The target was Tyrosine specific protein phosphatases domain-containing protein, from Pseudomonadota.

Target sequence: MGGVILPTRLLHKTSMTAERNPRWASVVDRSGNLHRMTDSLYRSEQPLKGHIDLLKSLGVATVISFRAFHSDWRLLEEAAMRRHRIPMHTWRIRDREVEEALRHIRTAETYGAVLIHCQHGADRTGLVSAMYRMVYQGWSKEEALDELLHGGYGFHSIWKNIPHYIERLDLAAFRERLAASPAS

Starting nanobody sequence, numbered sequentially rather than by an antibody scheme: QVQLVETGGGLVQAGGSLRLSCAASGNISSIDIFGWYRQAPGKQRELVAAIPRNDDTEYADSVQGRFTISRDNAKNAVYLQMNSLTPEDTAVYFCNALRFIRGPDVGFEEYWGQGTQVTVSS

Computed backbone of the complex, before any changes:
Amino acid sequence: MGGVILPTRLLHKTSMTAERNPRWASVVDRSGNLHRMTDSLYRSEQPLKGHIDLLKSLGVATVISFRAFHSDWRLLEEAAMRRHRIPMHTWRIRDREVEEALRHIRTAETYGAVLIHCQHGADRTGLVSAMYRMVYQGWSKEEALDELLHGGYGFHSIWKNIPHYIERLDLAAFRERLAASPAS
Amino acid sequence: QVQLVETGGGLVQAGGSLRLSCAASGNISSIDIFGWYRQAPGKQRELVAAIPRNDDTEYADSVQGRFTISRDNAKNAVYLQMNSLTPEDTAVYFCNALRFIRGPDVGFEEYWGQGTQVTVSS
Repeated sequence: MGGVILPTRLLHKTSMTAERNPRWASVVDRSGNLHRMTDSLYRSEQPLKGHIDLLKSLGVATVISFRAFHSDWRLLEEAAMRRHRIPMHTWRIRDREVEEALRHIRTAETYGAVLIHCQHGADRTGLVSAMYRMVYQGWSKEEALDELLHGGYGFHSIWKNIPHYIERLDLAAFRERLAASPAS
Repeated sequence: QVQLVETGGGLVQAGGSLRLSCAASGNISSIDIFGWYRQAPGKQRELVAAIPRNDDTEYADSVQGRFTISRDNAKNAVYLQMNSLTPEDTAVYFCNALRFIRGPDVGFEEYWGQGTQVTVSS
């Protein structure tokens, strides 16, 4: 039997598949934890003045903050961007806050690209991103959780309530509530 | 039951500093998140700072850079170092503590102190 030594590059795909899942939000700027979820939706950590030119170049017209104790008002007033704030405490996520976030993203997308963020862009932003995937893009809970936990956004494991929120969610009932007001 | 006792409040001149302390006592083994809230007369109670067990702190914009929250997990205690105080910092300051409950229902137990007055004179 002839021994053929193949190049190591023909090794099984597991050694070659350390790459990021291509369905996950793609990296735009690591310095701001900025990722593209869709053509019209981005996610990041708290934007700073130095991030504004990039956001404008991407066509971002609206910034939605989930921070409970910080306002983007002065930053975004100078940038002439639309702004909306949906305060969330990372330790106490409520259905109403998540529903409001999803509705406002859709509304804001009619004006241009949308940025969603919190402090680190990983926990509250991660939850809303996962919900967007499930509700509007038809992802399973497992797929959305995988992106949340392993997508490289920096999810903090102390927030055990966030994966649990998704795990216990009655997604069908949630979708029905959102579908009740398509024009708003 | 968990009891939270704040100390360190008082009267201070503008530009001065105070350090608040809060110790959790009772039948507890861990607090997941400590927080400091404040309430000025006629205003709603607002979060000042929060510190989870992993020390990933969060601050209100009005105190960022001037206040520092810290915790001592061995003592079940939380602290607030308040520097560069202004009269707008005058309020009753409340210690807050949360302990997550994992199970069929996601939730937490929330505990509050009685509050300590901080008064900043001009």

None of these binders was made or tested, so all structures and binding effects are predictions.

The first candidate carried Leu98→Val and Asp105→Pro in the binder's CDR3, and the modelled interface deteriorated. Leu98 had rested against target Trp91, while Asp105 had only grazed target His164. The variant could not be placed reliably on the target. Valine's shorter reach or proline's restricted backbone may have been responsible.

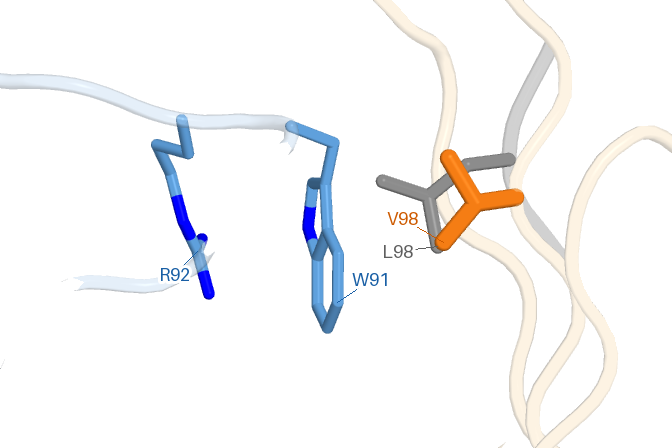
Leu98→Val beside target Trp91 and Arg92, with the old side chain gray, the new one orange and target residues blue. In every panel, a dashed line is a polar contact in that particular model; the discussion ignores those that don't recur across predictions.

Pairing Ile33→Ala in CDR1 with Glu110→Tyr in CDR3 also made the modelled interface deteriorate. Ile33 had lain against target Trp91 and Trp159, and Glu110 had formed a salt bridge with target Arg92. No dependable pose emerged, and the loss of either hydrophobic bulk or negative charge could have been the cause.

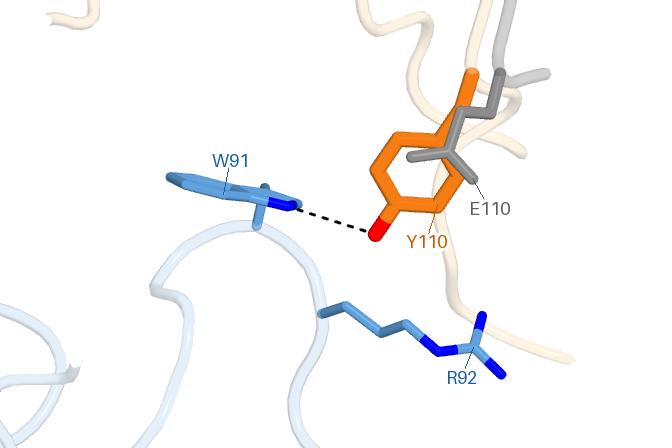
Glu110→Tyr beside target Trp91 and Arg92.

With Ile33→Val and the CDR3 change Val106→Asn, the modelled interface improved greatly. Val33 kept the contact with target Trp91 but not Trp159. Val106 had leaned on target Asn161 and His164, whereas Asn106 found no consistent partner. Elsewhere, binder Ala60 met target Phe69, and binder Asp61 stopped packing against target His70. These contacts did not explain the gain, and neither change could be credited alone. Both were carried forward in the best design so far.

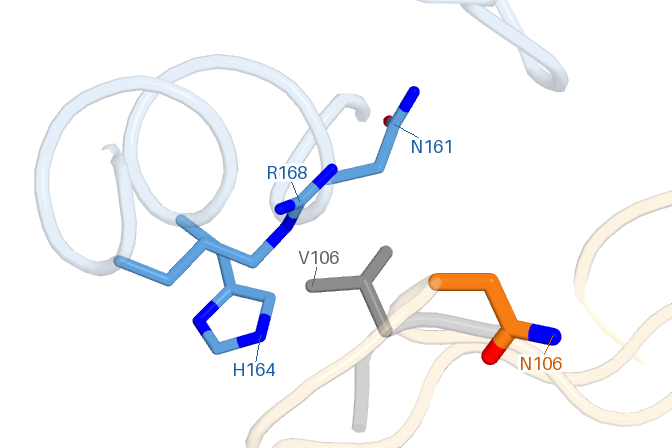
Val106→Asn beside target Asn161, His164 and Arg168.

Glu110→Asp left the modelled interface essentially unchanged. The shorter acid still paired with target Arg92, suggesting that this site tolerated either length. The backbone of binder Pro104 gained a hydrogen bond to target Arg168, while binder Glu58 lost its salt bridge to target Arg124. The change was not kept.

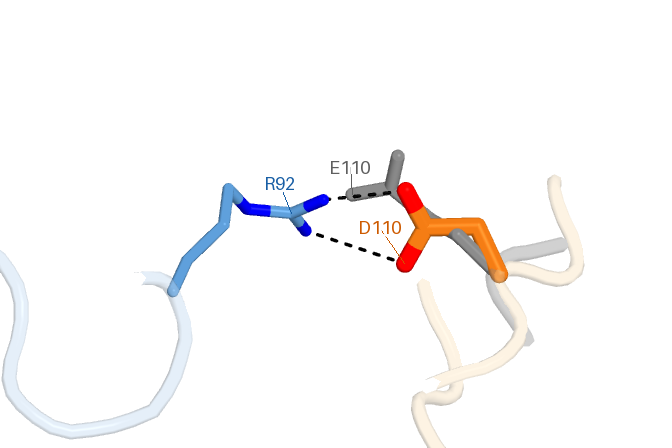
Glu110→Asp beside target Arg92.

The next candidate combined Glu58→Phe in CDR2 with Phe108→Leu in CDR3, and the modelled interface deteriorated sharply. Glu58 had touched target Phe69 and Trp91 while pairing with Arg124, and Phe108 had rested on target Arg92. The variant had no trustworthy pose. One possible reason was that phenylalanine, though suited to aromatic neighbours, offered nothing to the polar groups around binder position 58.

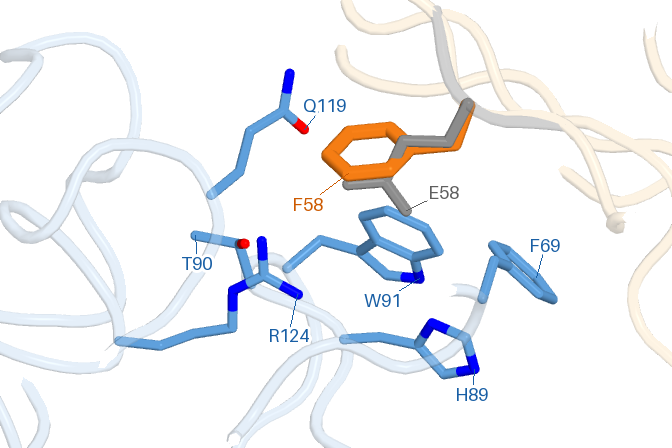
Glu58→Phe laid onto the earlier design's pose, among target Phe69, His89, Trp91 and Arg124.

When Phe108→Leu came with the CDR2 change Tyr59→Lys, the modelled interface improved. Lys59, like the tyrosine before it, only brushed target Phe69, and Leu108 touched target Arg92 more lightly than phenylalanine had. The contacts gave no clear reason for the gain, but leucine's acceptability here pointed to Glu58→Phe as the likelier problem in the previous candidate. Lys59 and Leu108 both entered the best design so far.

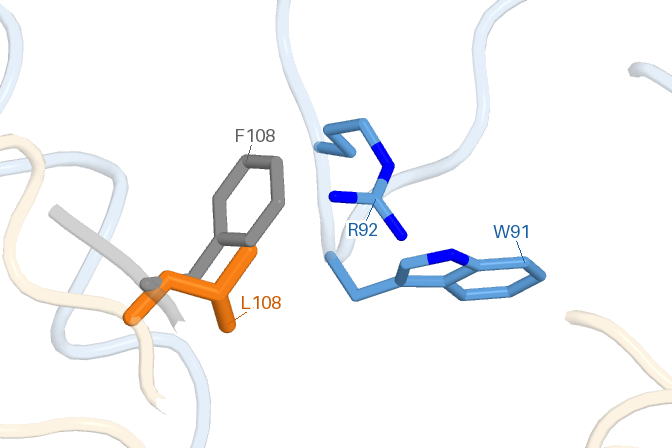
Phe108→Leu beside target Trp91 and Arg92.

Asn106→Tyr, made alone, caused a large deterioration of the modelled interface. Asparagine had scarcely reached target His164 and Arg168, whereas tyrosine settled against His164. Binder Arg102 also came close to target Lys160, bringing like charges together. Accommodating the ring may have shifted CDR3 at a cost greater than the new contact could repay.

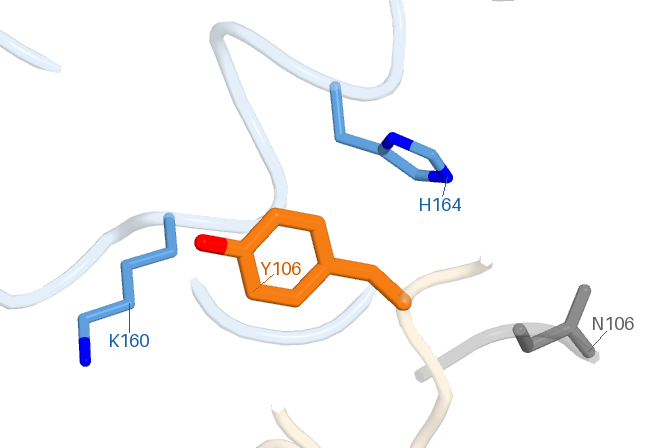
Asn106→Tyr near target Lys160 and His164, with the old binder laid onto the new pose.

Asp32→Tyr in CDR1 and Thr57→Val in CDR2 came together, and the modelled interface deteriorated markedly. Asp32 had only skimmed target Ile158, and Thr57 had lacked a stable contact. Tyr32 hydrogen-bonded to the backbone of target Trp91 and lay against Ile158 and Trp159, and Val57 also reached that latter tryptophan. However, binder Phe100 left both tryptophans for target His164. The new side chains appeared to have displaced a more valuable aromatic contact.

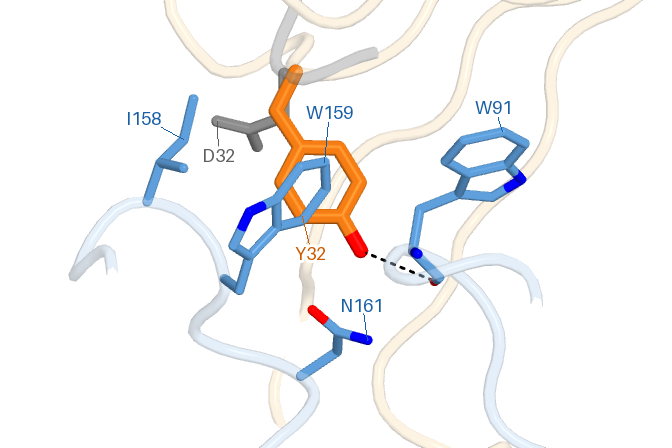
Asp32→Tyr beside target Trp91, Ile158, Trp159 and Asn161.

With Asn106→Tyr and Glu110→Asp, the modelled interface again deteriorated greatly. Tyr106 pressed on target His164, which asparagine had only grazed, and Asp110 preserved the salt bridge to target Arg92. Binder Glu58 lost its contact with target Trp91. Given how each change had behaved alone, tyrosine was the more probable cause.

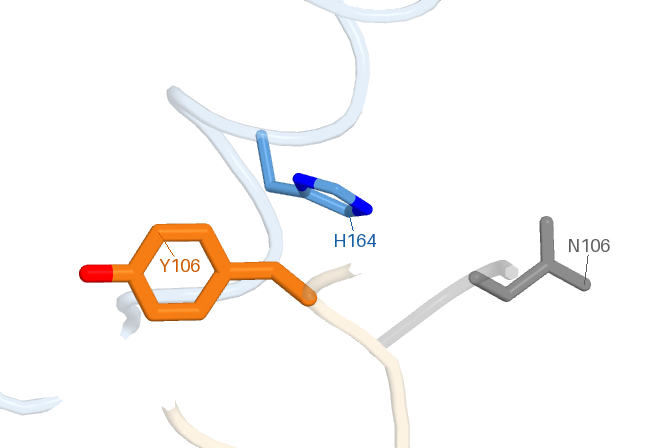
Asn106→Tyr near target His164, with the old binder laid onto the new pose.

Ile101→Val in CDR3 improved the modelled interface. Isoleucine had made no lasting contact with the target, and valine only just reached target His164, so direct contact explained little. Trimming one carbon while keeping a branched side chain may have let the loop sit more comfortably. Val101 joined the best design so far.

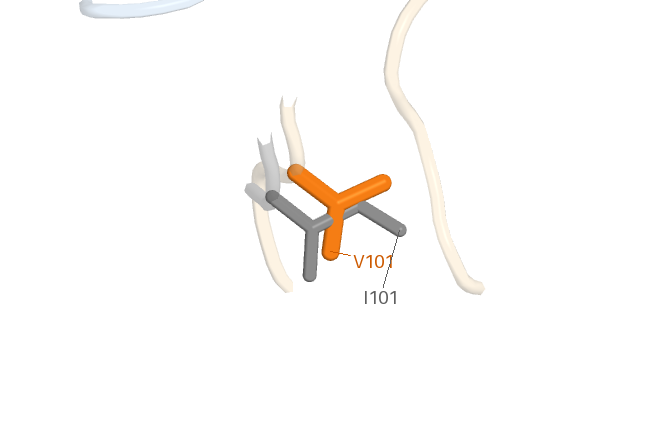
Ile101→Val, with no target residue near enough to be drawn.

Combining Glu58→Phe with Asn106→Tyr made the modelled interface deteriorate, and the binder adopted a different pose. Glu58 had contacted target Phe69 and Trp91, hydrogen-bonded to His89 and paired with Arg124. Phe58 instead lay against target Trp91 and Trp159. Tyr106 left the vicinity of target His164 and Arg168 for Met16 and Gly152, and its backbone hydrogen-bonded to that of target Thr14. Losing the glutamate's polar contacts may have freed the binder to reorient.

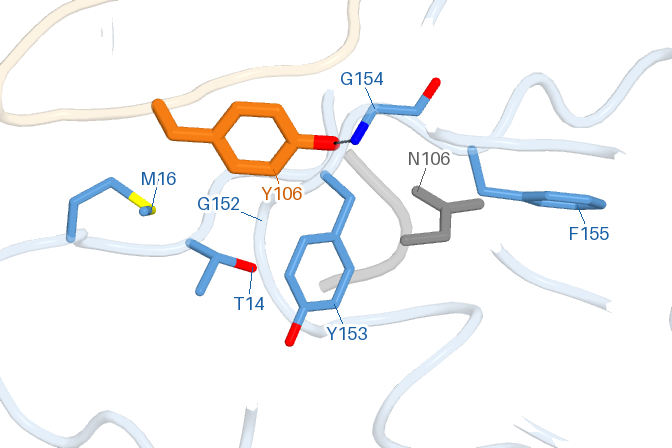
Asn106→Tyr near target Thr14, Met16 and Gly152, with the old binder laid onto the new pose.

Asp105→Pro with Asn106→Tyr produced a steep deterioration of the modelled interface. In the best design so far, the backbone of Asp105 had hydrogen-bonded to target His164 and Arg168, but Pro105 engaged neither. Although Tyr106 rested on target His164, binder Gly103 lost its backbone hydrogen bond there. Binder Glu58 also lost its bond to target His89, and binder Leu108 its packing on target Arg92. Proline, tyrosine or both had probably distorted the loop.

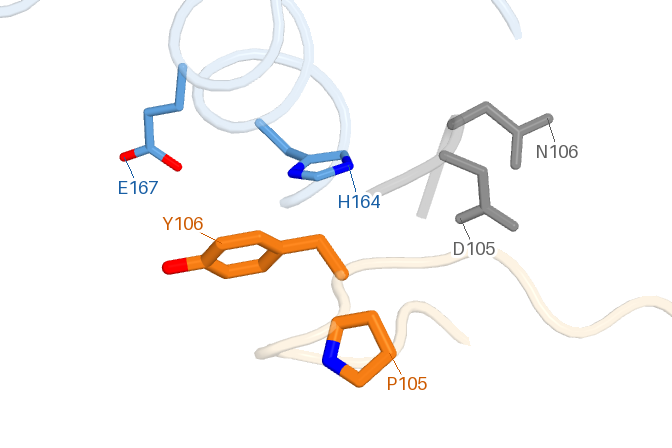
Asp105→Pro and Asn106→Tyr near target His164 and Glu167, with the old binder laid onto the new pose.

In the candidate carrying Leu98→Ile and Asn106→Tyr, the modelled interface deteriorated. Ile98 kept leucine's contact with target Trp91. Tyr106, more engaged than asparagine, lay against target Asn161 and His164 and hydrogen-bonded to the Asn161 backbone. Binder Asp56 gained a hydrogen bond to target Gln119, and binder Ala60 touched target Phe69. These gains were apparently outweighed by lost hydrogen bonds, from binder Gly103 and Asp105 to target His164 and from binder Glu58 to target His89.

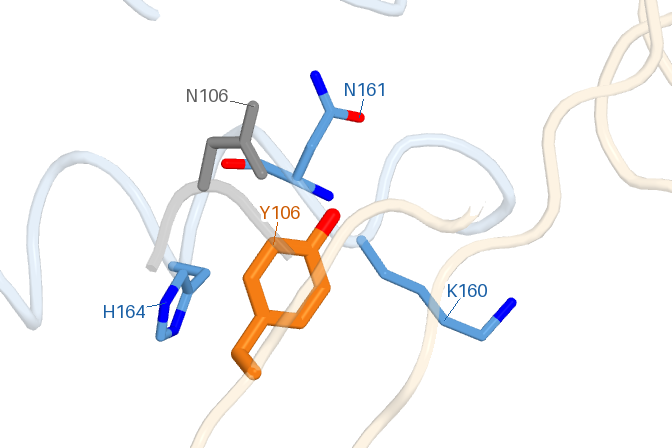
Asn106→Tyr near target Lys160, Asn161 and His164, with the old binder laid onto the new pose.

Asn106→Tyr was then made alone in the design containing Val101, and the modelled interface deteriorated severely. In place of asparagine's glancing contacts, tyrosine packed against target Lys160, Asn161 and His164, and its backbone hydrogen-bonded to His164. Binder Gly103 and Asp105 lost their backbone bonds to that histidine, and Asp105 also lost its bond to target Arg168. Tyrosine alone was thus enough to disrupt this network, which plausibly accounted for the result.

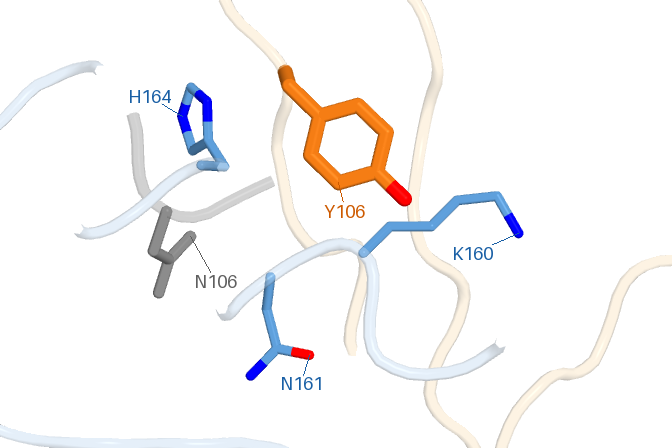
Asn106→Tyr beside target Lys160, Asn161 and His164, with the old binder laid onto the new pose.

With the CDR2 change Asp56→Arg alongside Asn106→Tyr, the modelled interface deteriorated greatly. Asp56 had rested against target His120 and hydrogen-bonded to it, while Asn106 had only brushed the target. No reliable pose was found. A long, positive side chain may have fitted the aspartate's site poorly, but tyrosine alone had already been very costly, so arginine's share was unknown.

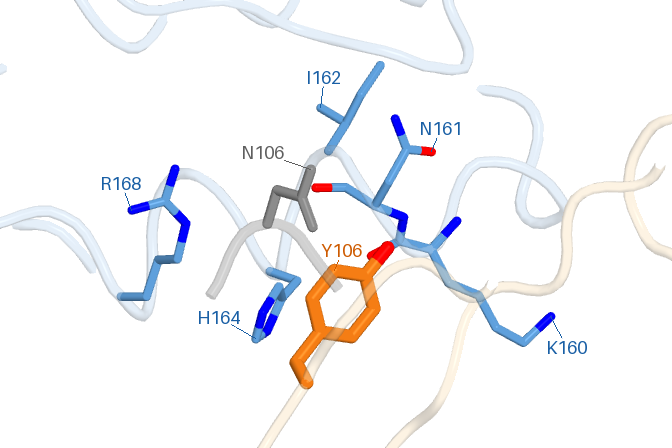
Asn106→Tyr laid onto the earlier design's pose, near target Lys160, Asn161, His164 and Arg168.

The best design overall carried Ile33→Val, Tyr59→Lys, Ile101→Val, Val106→Asn and Phe108→Leu. Its modelled interface was greatly improved over the start and was predicted with confidence.

Final sequence: QVQLVETGGGLVQAGGSLRLSCAASGNISSIDVFGWYRQAPGKQRELVAAIPRNDDTEKADSVQGRFTISRDNAKNAVYLQMNSLTPEDTAVYFCNALRFVRGPDNGLEEYWGQGTQVTVSS

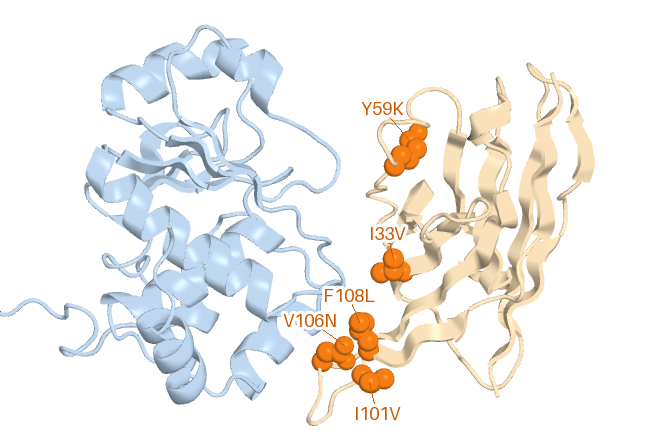
The whole final complex, with the target pale blue, the binder pale orange and side chains that differ from the start as orange spheres.

Against this target, the predictions favored a hydrophobic surface, formed by binder Val33, Leu47, Ala50, Pro52, Leu98 and Phe100, covering target Trp91 and Trp159. Polar partners surrounded it: binder Asp56 for target His120, binder Glu58 for target His89 and Arg124, binder Arg102 for target Glu167, and either acid at binder position 110 for target Arg92. They also favored a CDR3 shape that let the backbone at Gly103 and Asp105 hydrogen-bond to the target helix bearing His164 and Arg168.

The favored candidates added little direct contact and mostly used modest side chains: valine at binder positions 33 and 101, asparagine at 106 and leucine at 108, along with lysine at 59. Only Val101 was shown to help on its own. The clearest thing to avoid was tyrosine at 106. Paired changes also argued, less directly, against phenylalanine at 58, proline at 105, and added bulk at 32 and 57 that could displace Phe100 from the target's tryptophans.